The target was the bacterial molybdopterin synthase sulfur carrier subunit.

Target sequence: MEILLFGITREIVGHSALRVPPGEETLHTVGDLKNWLASRYPELKKLSSLAVAVDSEYAMDDQPLSPQNEIALIPPVSGG

Starting nanobody, numbered sequentially along its chain: EVQLVESGGGLVQAGGSLRLSCVASGITHGLNSAAWYRQPPGNERDWVATIYGGLTDYADSVKGRFTVSRDNAKNTLYLQMNSLEPEDTATYYCWDVRRDIWGQGTLVTVSS

Folding the sequences together gives this model.
Amino acid sequence: MEILLFGITREIVGHSALRVPPGEETLHTVGDLKNWLASRYPELKKLSSLAVAVDSEYAMDDQPLSPQNEIALIPPVSGG
Amino acid sequence: EVQLVESGGGLVQAGGSLRLSCVASGITHGLNSAAWYRQPPGNERDWVATIYGGLTDYADSVKGRFTVSRDNAKNTLYLQMNSLEPEDTATYYCWDVRRDIWGQGTLVTVSS
């Protein structure tokens, strides 16, 4: 599973894309993914908001994830 | 078969411009999530730019000089490279994030 990282999230993680290793954790939902990321990259918790996009749509924490999803982290400062 | 083919590379003088293309064939959903990487001679592959839906991001070294864009009707990803510098010399690859596939690359050589 590839996660694209934009702006400050890319800077915090140090990469433009992050691969979640198979079998490392059970990631069933967007909420699970956020928890996994926060445990590995605690500075992500300091952001005023952290949005997850799934297949180009902002996703709620209870949204299920699948291997075919196109996932990105969207930082809080998108100004518009 | 899904394939990515980069083109548009070549020899250009410093300060010049090139436009790279990455044409995707055999796909049904276009290039919604894609990226450009480059591999300078003797070095590792470096990230250049990403496009995800309507969102773009760039490496600091190319910001303001390079622009990534996409034509969904043609399943084509573009990289417009302006104000080229010798340090931009590399083989440029496109990456289809959803399918985790790469093109064969197109060589860009920037001479002083």

All structures and binding effects described here were computed rather than measured.

## Variant 1: N32L and V97I

The starting nanobody was the first template, the best design so far against which a variant was judged. N32L replaced a CDR1 asparagine hydrogen-bonded to target S56 and E70, and V97I enlarged a CDR3 valine resting on target L4. The predicted verdict was strongly destabilizing, with no reliable binding pose. Leucine cannot make the asparagine's side-chain bonds, which may have contributed.

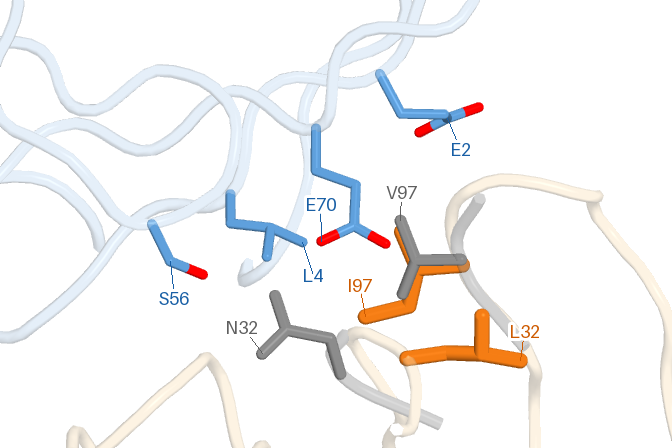
V97I and N32L beside target E2, L4, S56 and E70, with old side chains gray, new ones orange and target residues blue. These views use one predicted model apiece and draw its polar contacts as dashes; the text counts only contacts that most of the models share.

## Variant 2: L55Y and D100E

L55Y changed a CDR2 contact with target F6, while D100E lengthened a CDR3 acid salt-bridged to target R19 and close to the like-charged E2. Once both were introduced, the modelled interaction weakened. Y55 kept F6, reached target I74 and hydrogen-bonded to target Y58, but E100 lost the salt bridge and binder Y37 lost its bond to target S16. The losses apparently outweighed the gains.

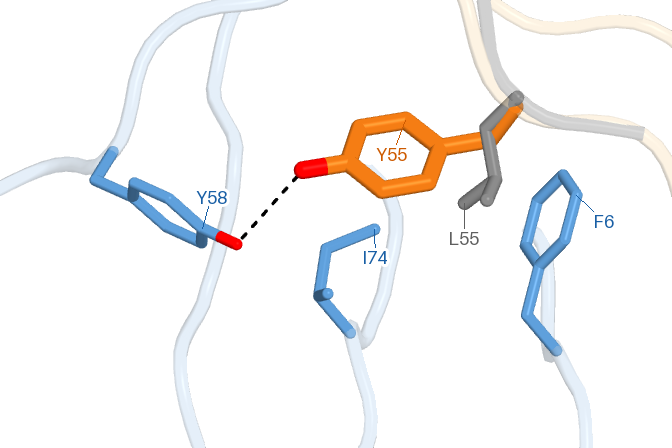
L55Y beside target F6, Y58 and I74.

## Variant 3: T50L and L55F

T50L and L55F enlarged two CDR2 residues that lay against target F6, with T50 also touching target L4. With these mutations, engagement was predicted to be severely impaired. No dependable complex emerged, perhaps because the added bulk crowded this hydrophobic patch.

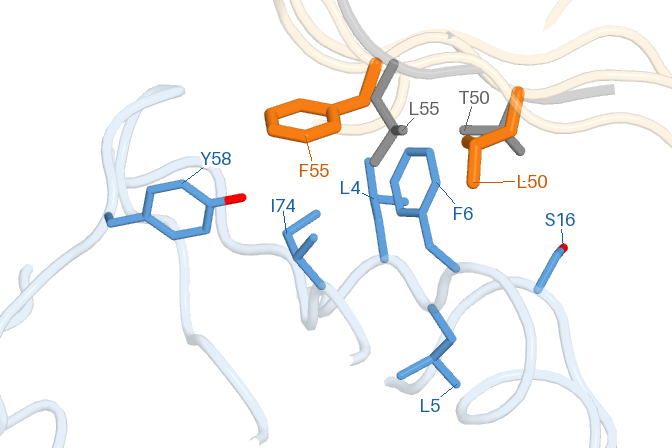
T50L and L55F near target L4, F6 and I74.

## Variant 4: N32K and Y52F

N32K altered the partner of target S56 and E70. Y52F removed the hydroxyl from a CDR2 tyrosine that nestled among target L4, F6, I71 and A72 and hydrogen-bonded to the backbone of A53, D55, S56 and E70. After these changes, the binder showed a large loss in predicted affinity and no settled pose. Lost hydrogen bonds at either position could explain it.

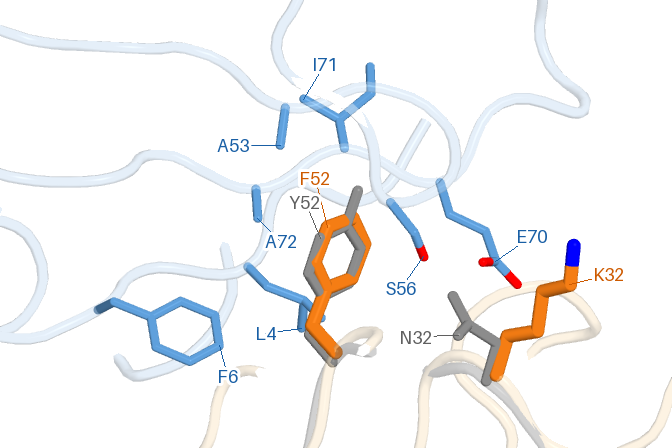
Y52F and N32K among target L4, F6, A53, S56 and E70.

## Variant 5: L55H and V97H

L55H and V97H put histidines where aliphatic side chains had touched target F6 and L4, respectively. Binding was predicted to improve, and this variant became the template.

H55 covered target F6 and I74. H97 spread across target E2, L4, E70 and I71 and hydrogen-bonded to the E2 backbone. The wider reach of the two rings plausibly offset the hydrogen bonds lost by binder S33 and Y37.

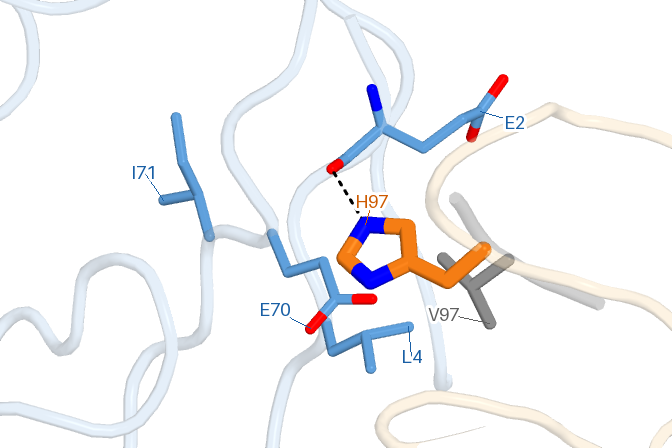
V97H beside target E2, L4, E70 and I71.

## Variant 6: N32G and H97W

N32G removed the side chain bonded to target S56 and E70, and H97W enlarged the ring lying over target E2 and L4. The pair was computed to be strongly destabilizing, leaving no credible pose. A looser CDR1, an oversized tryptophan or both may have been responsible.

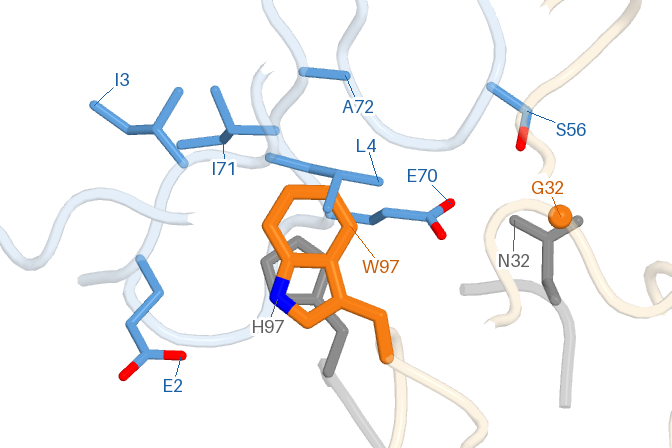
H97W and N32G near target E2, L4, S56 and E70.

## Variant 7: G53F and D100S

G53F added a ring to a CDR2 glycine that grazed target S56, and D100S removed the charge near target E2 and R19. Once they were introduced, the predicted interaction persisted at about the same strength, and the template was kept. F53 settled against target D55 and S56, but the R19 salt bridge and both hydrogen bonds of binder N32 disappeared, suggesting an even trade.

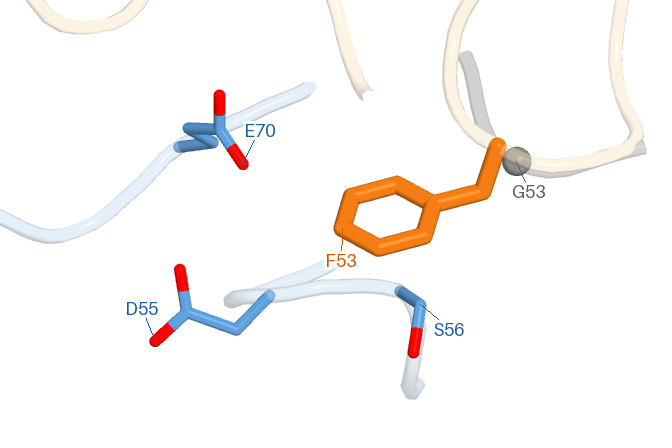
G53F beside target D55, S56 and E70.

## Variant 8: S33D and Y52F

S33D changed a CDR1 serine lying against target E70, while Y52F removed the hydroxyl at the target backbone. When the binder took on both, its expected engagement was greatly impaired and its placement became uncertain. Repulsion between D33 and target E70 may have compounded the loss of the tyrosine's bonds.

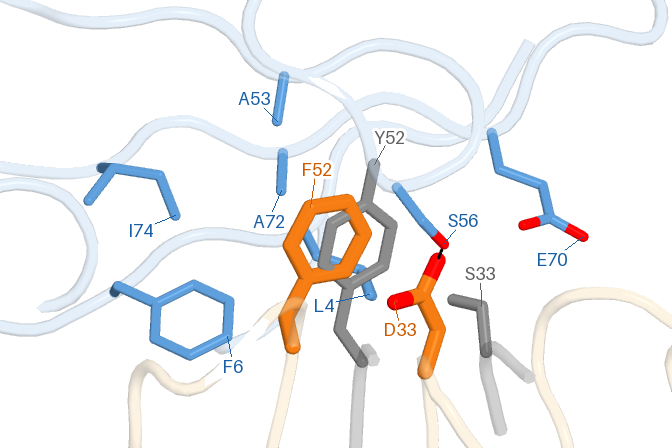
Y52F and S33D among target F6, A53, S56 and E70.

## Variant 9: S33V and Y58W

S33V branched the side chain next to target E70, and Y58W enlarged a binder CDR2 residue that only brushed target R10. Afterward, predicted affinity fell far below the template's, with no trustworthy pose. A nonpolar branch may suit the neighboring carboxylate poorly, although an effect of the tryptophan could not be excluded.

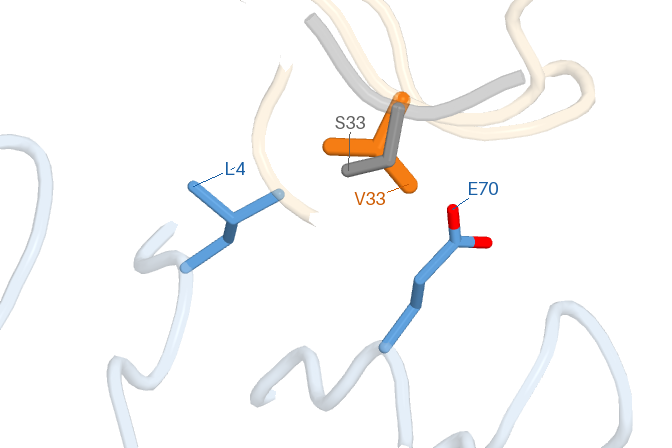
S33V beside target L4 and E70.

## Variant 10: H55L and H97I

H55L restored leucine over target F6 and I74, and H97I replaced the histidine spanning target E2, L4, E70 and I71. Computed binding was much weaker than the template's.

L55 kept both contacts, whereas I97 touched only target E2 and L4 and made no backbone bond, so the branched isoleucine was possibly the poorer fit. This sequence still held a pose and differed from variant 1 only in retaining N32, which implicated N32L in that earlier loss of pose.

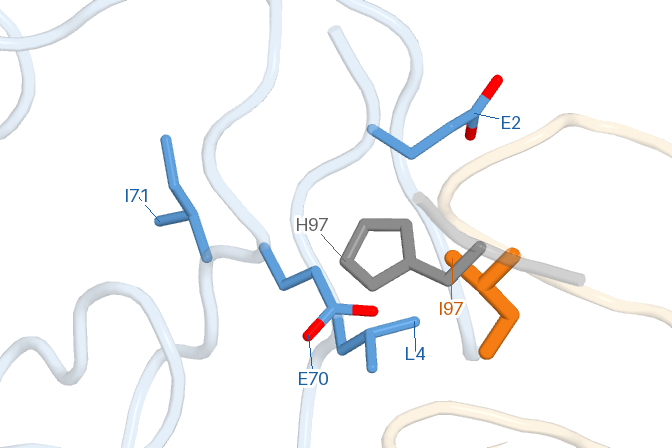
H97I beside target E2, L4, E70 and I71.

## Variant 11: Y52N and D100I

Y52N shortened the tyrosine bonded to the target backbone, and D100I replaced the acid paired with target R19. The prediction was a marked destabilization, without a well-defined complex. Asparagine can form hydrogen bonds, but it probably lacked the reach and packing surface of tyrosine.

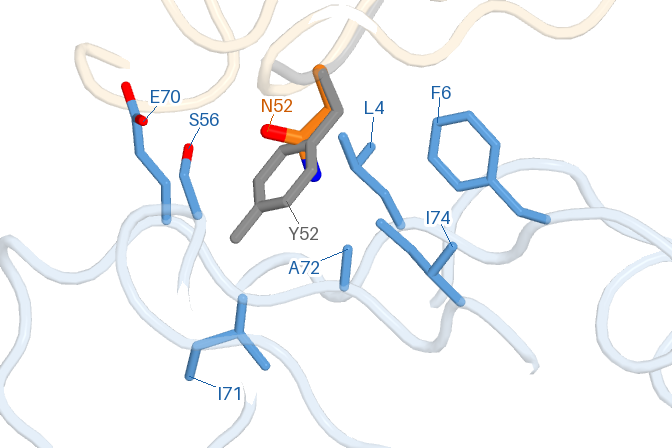
Y52N laid onto the template's pose, near target L4, F6, S56 and E70.

## Variant 12: S33K and G53S

S33K lengthened the serine against target E70, and G53S added a side chain where glycine skimmed target S56. Once both were in place, the modelled interaction weakened sharply and no reliable pose remained. Although lysine complements glutamate in charge, there may have been too little room for it.

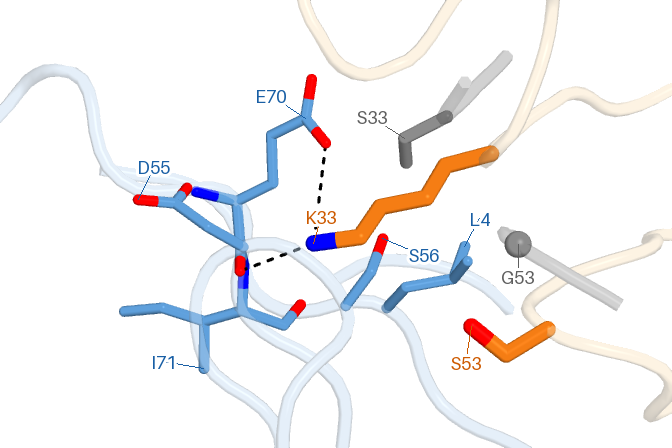
S33K and G53S near target D55, S56 and E70.

## Variant 13: N32I and D57Q

N32I replaced the amide bonded to target S56 and E70. D57Q neutralized a CDR2 aspartate that touched target F6, bonded to the G7 backbone and formed a salt bridge with R10. With this pair, engagement was expected to be badly impaired, and the binder could not be placed with confidence. Removing polar links at two separate sites was a likely cause.

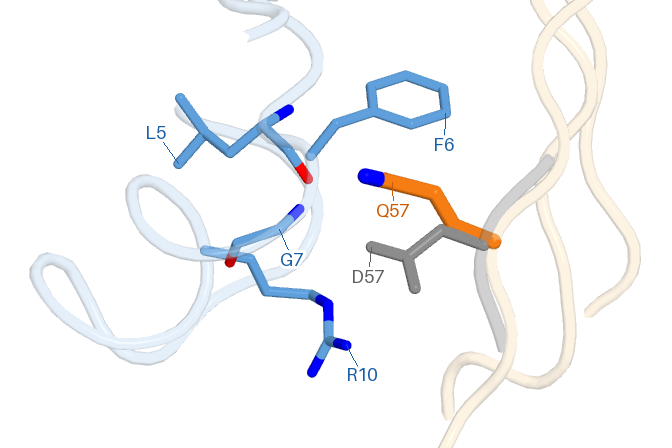
D57Q laid onto the template's pose, near target L5, F6, G7 and R10.

## Variant 14: S33G and Y52D

S33G removed the side chain touching target E70, and Y52D substituted an acid for the ring against target L4 and F6. A large loss in computed affinity followed, with no convincing pose. Aspartate would presumably leave the hydrophobic surface uncovered while bringing negative charge near target E70.

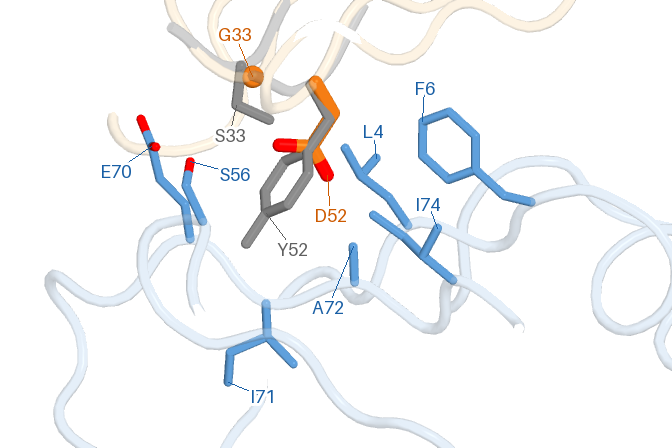
Y52D and S33G laid onto the template's pose, near target L4, F6 and E70.

## Variant 15: G53F and H55W

G53F again replaced the glycine near target S56, this time with H55W enlarging the ring on target F6 and I74. Predicted binding improved, and both mutations entered the template.

F53 lay across target D55, S56 and E70, while W55 kept the histidine's contacts and added target S56 and Y58. Broader aromatic coverage probably helped. Since G53F had been neutral alongside D100S, the tryptophan or the pairing of the two rings seemed important, though neither mutation was tested alone.

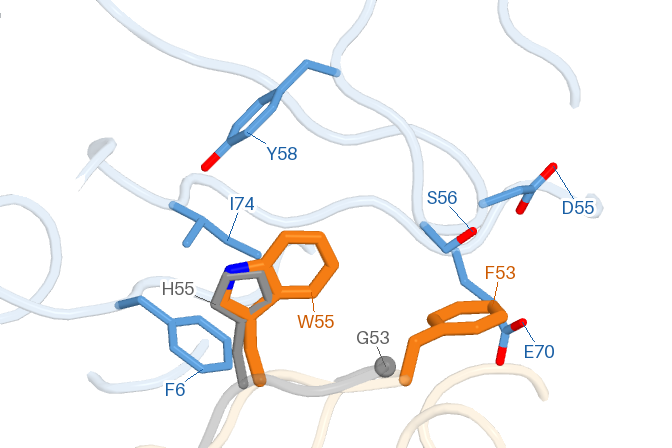
H55W and G53F beside target F6, D55, S56, Y58, E70 and I74.

## Variant 16: H97A and D100S

H97A trimmed the histidine contacting target E2, L4 and E70. D100S replaced an acid that, in this template, remained near target E2 but no longer paired with R19. The computed verdict was stabilizing, and the variant became the template.

A97 touched only target L4, S100 hydrogen-bonded to target E2, and binder W95 gained contact with target A17. Exchanging charge repulsion for a hydrogen bond plausibly helped, and the histidine's wider contacts appeared dispensable in this setting.

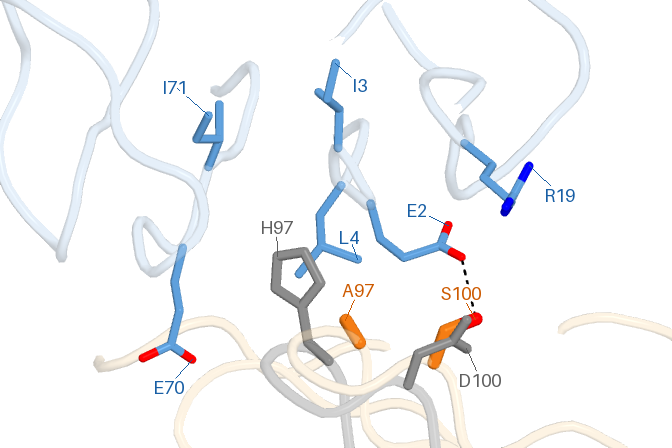
H97A and D100S near target E2, L4, R19 and E70.

## Variant 17: S33I and R98K

S33I replaced the serine now hydrogen-bonded to target E70, and R98K changed a CDR3 arginine resting on the same glutamate. Once they were introduced, the predicted interaction weakened greatly, leaving no dependable pose. Disturbing two partners of E70, one with a bulky nonpolar group, may have been too much.

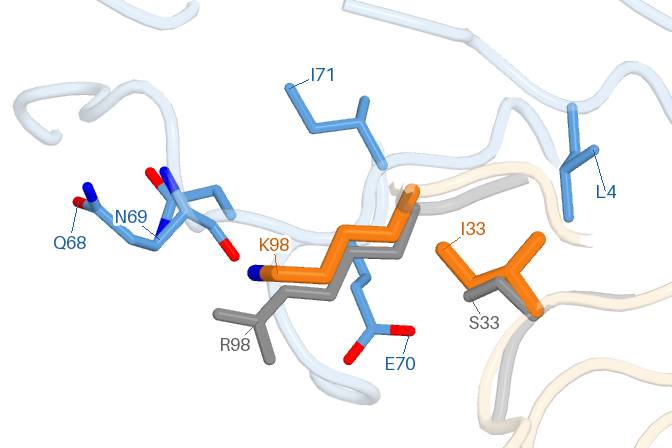
S33I and R98K laid onto the template's pose, near target L4, Q68 and E70.

## Variant 18: Y52I and F53L

Y52I replaced the tyrosine anchored to the target backbone, and F53L the ring covering target D55, S56 and E70. When the binder took on both, modelled engagement was severely impaired, with no clear binding mode. Aliphatic side chains probably could not reproduce the flat packing surfaces or the tyrosine's hydrogen bonds.

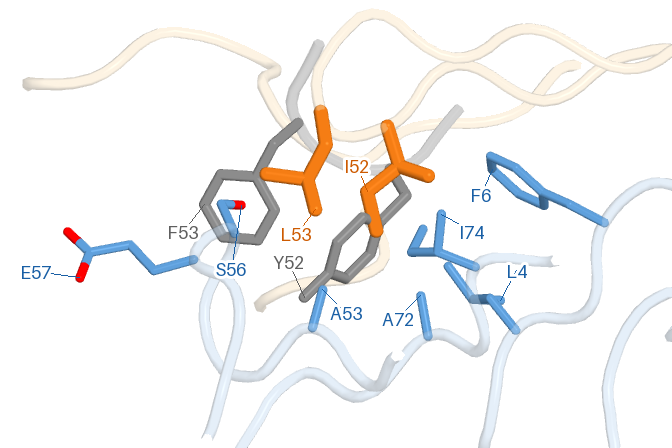
Y52I and F53L among target L4, F6, A53, S56 and I74.

## What the target wants from a binder

The best design was variant 16, which carried G53F, L55W, V97A and D100S relative to the start. It was predicted to bind far better than the starting nanobody, through a confidently modelled interface.

Final sequence: EVQLVESGGGLVQAGGSLRLSCVASGITHGLNSAAWYRQPPGNERDWVATIYFGWTDYADSVKGRFTVSRDNAKNTLYLQMNSLEPEDTATYYCWDARRSIWGQGTLVTVSS

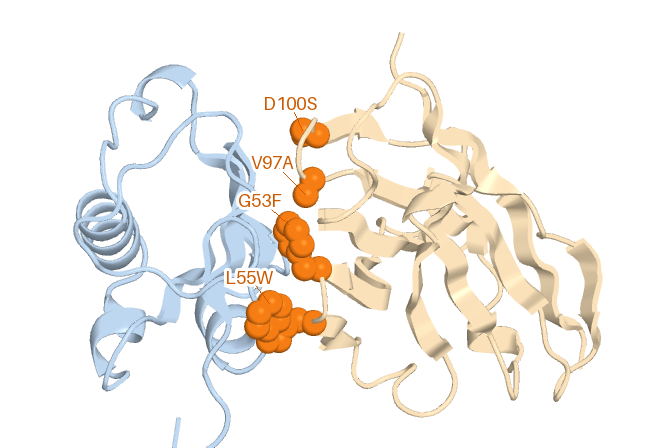
The final complex, with the target pale blue, the binder pale orange and side chains differing from the start as orange spheres.

The predictions favored an interface carried by CDR2. Binder Y52 combined a ring against target L4 and F6 with hydrogen bonds to the target backbone, and every variant replacing it fared far worse. Beside it, F53 and W55 extended aromatic coverage over target D55, S56 and I74, while T50 supplied compact packing and D57 paired with target R10.

Elsewhere, the predictions favored the small polar binder residues N32 and S33 near target E70, and A97 together with a neutral, hydrogen-bonding S100 facing target L4 and E2. They disfavored variants with bulk or charge at binder position 33, isoleucine or tryptophan at 97, or any tested replacement of N32 or Y52. Because the mutations came in pairs, these preferences for individual positions remained inferences.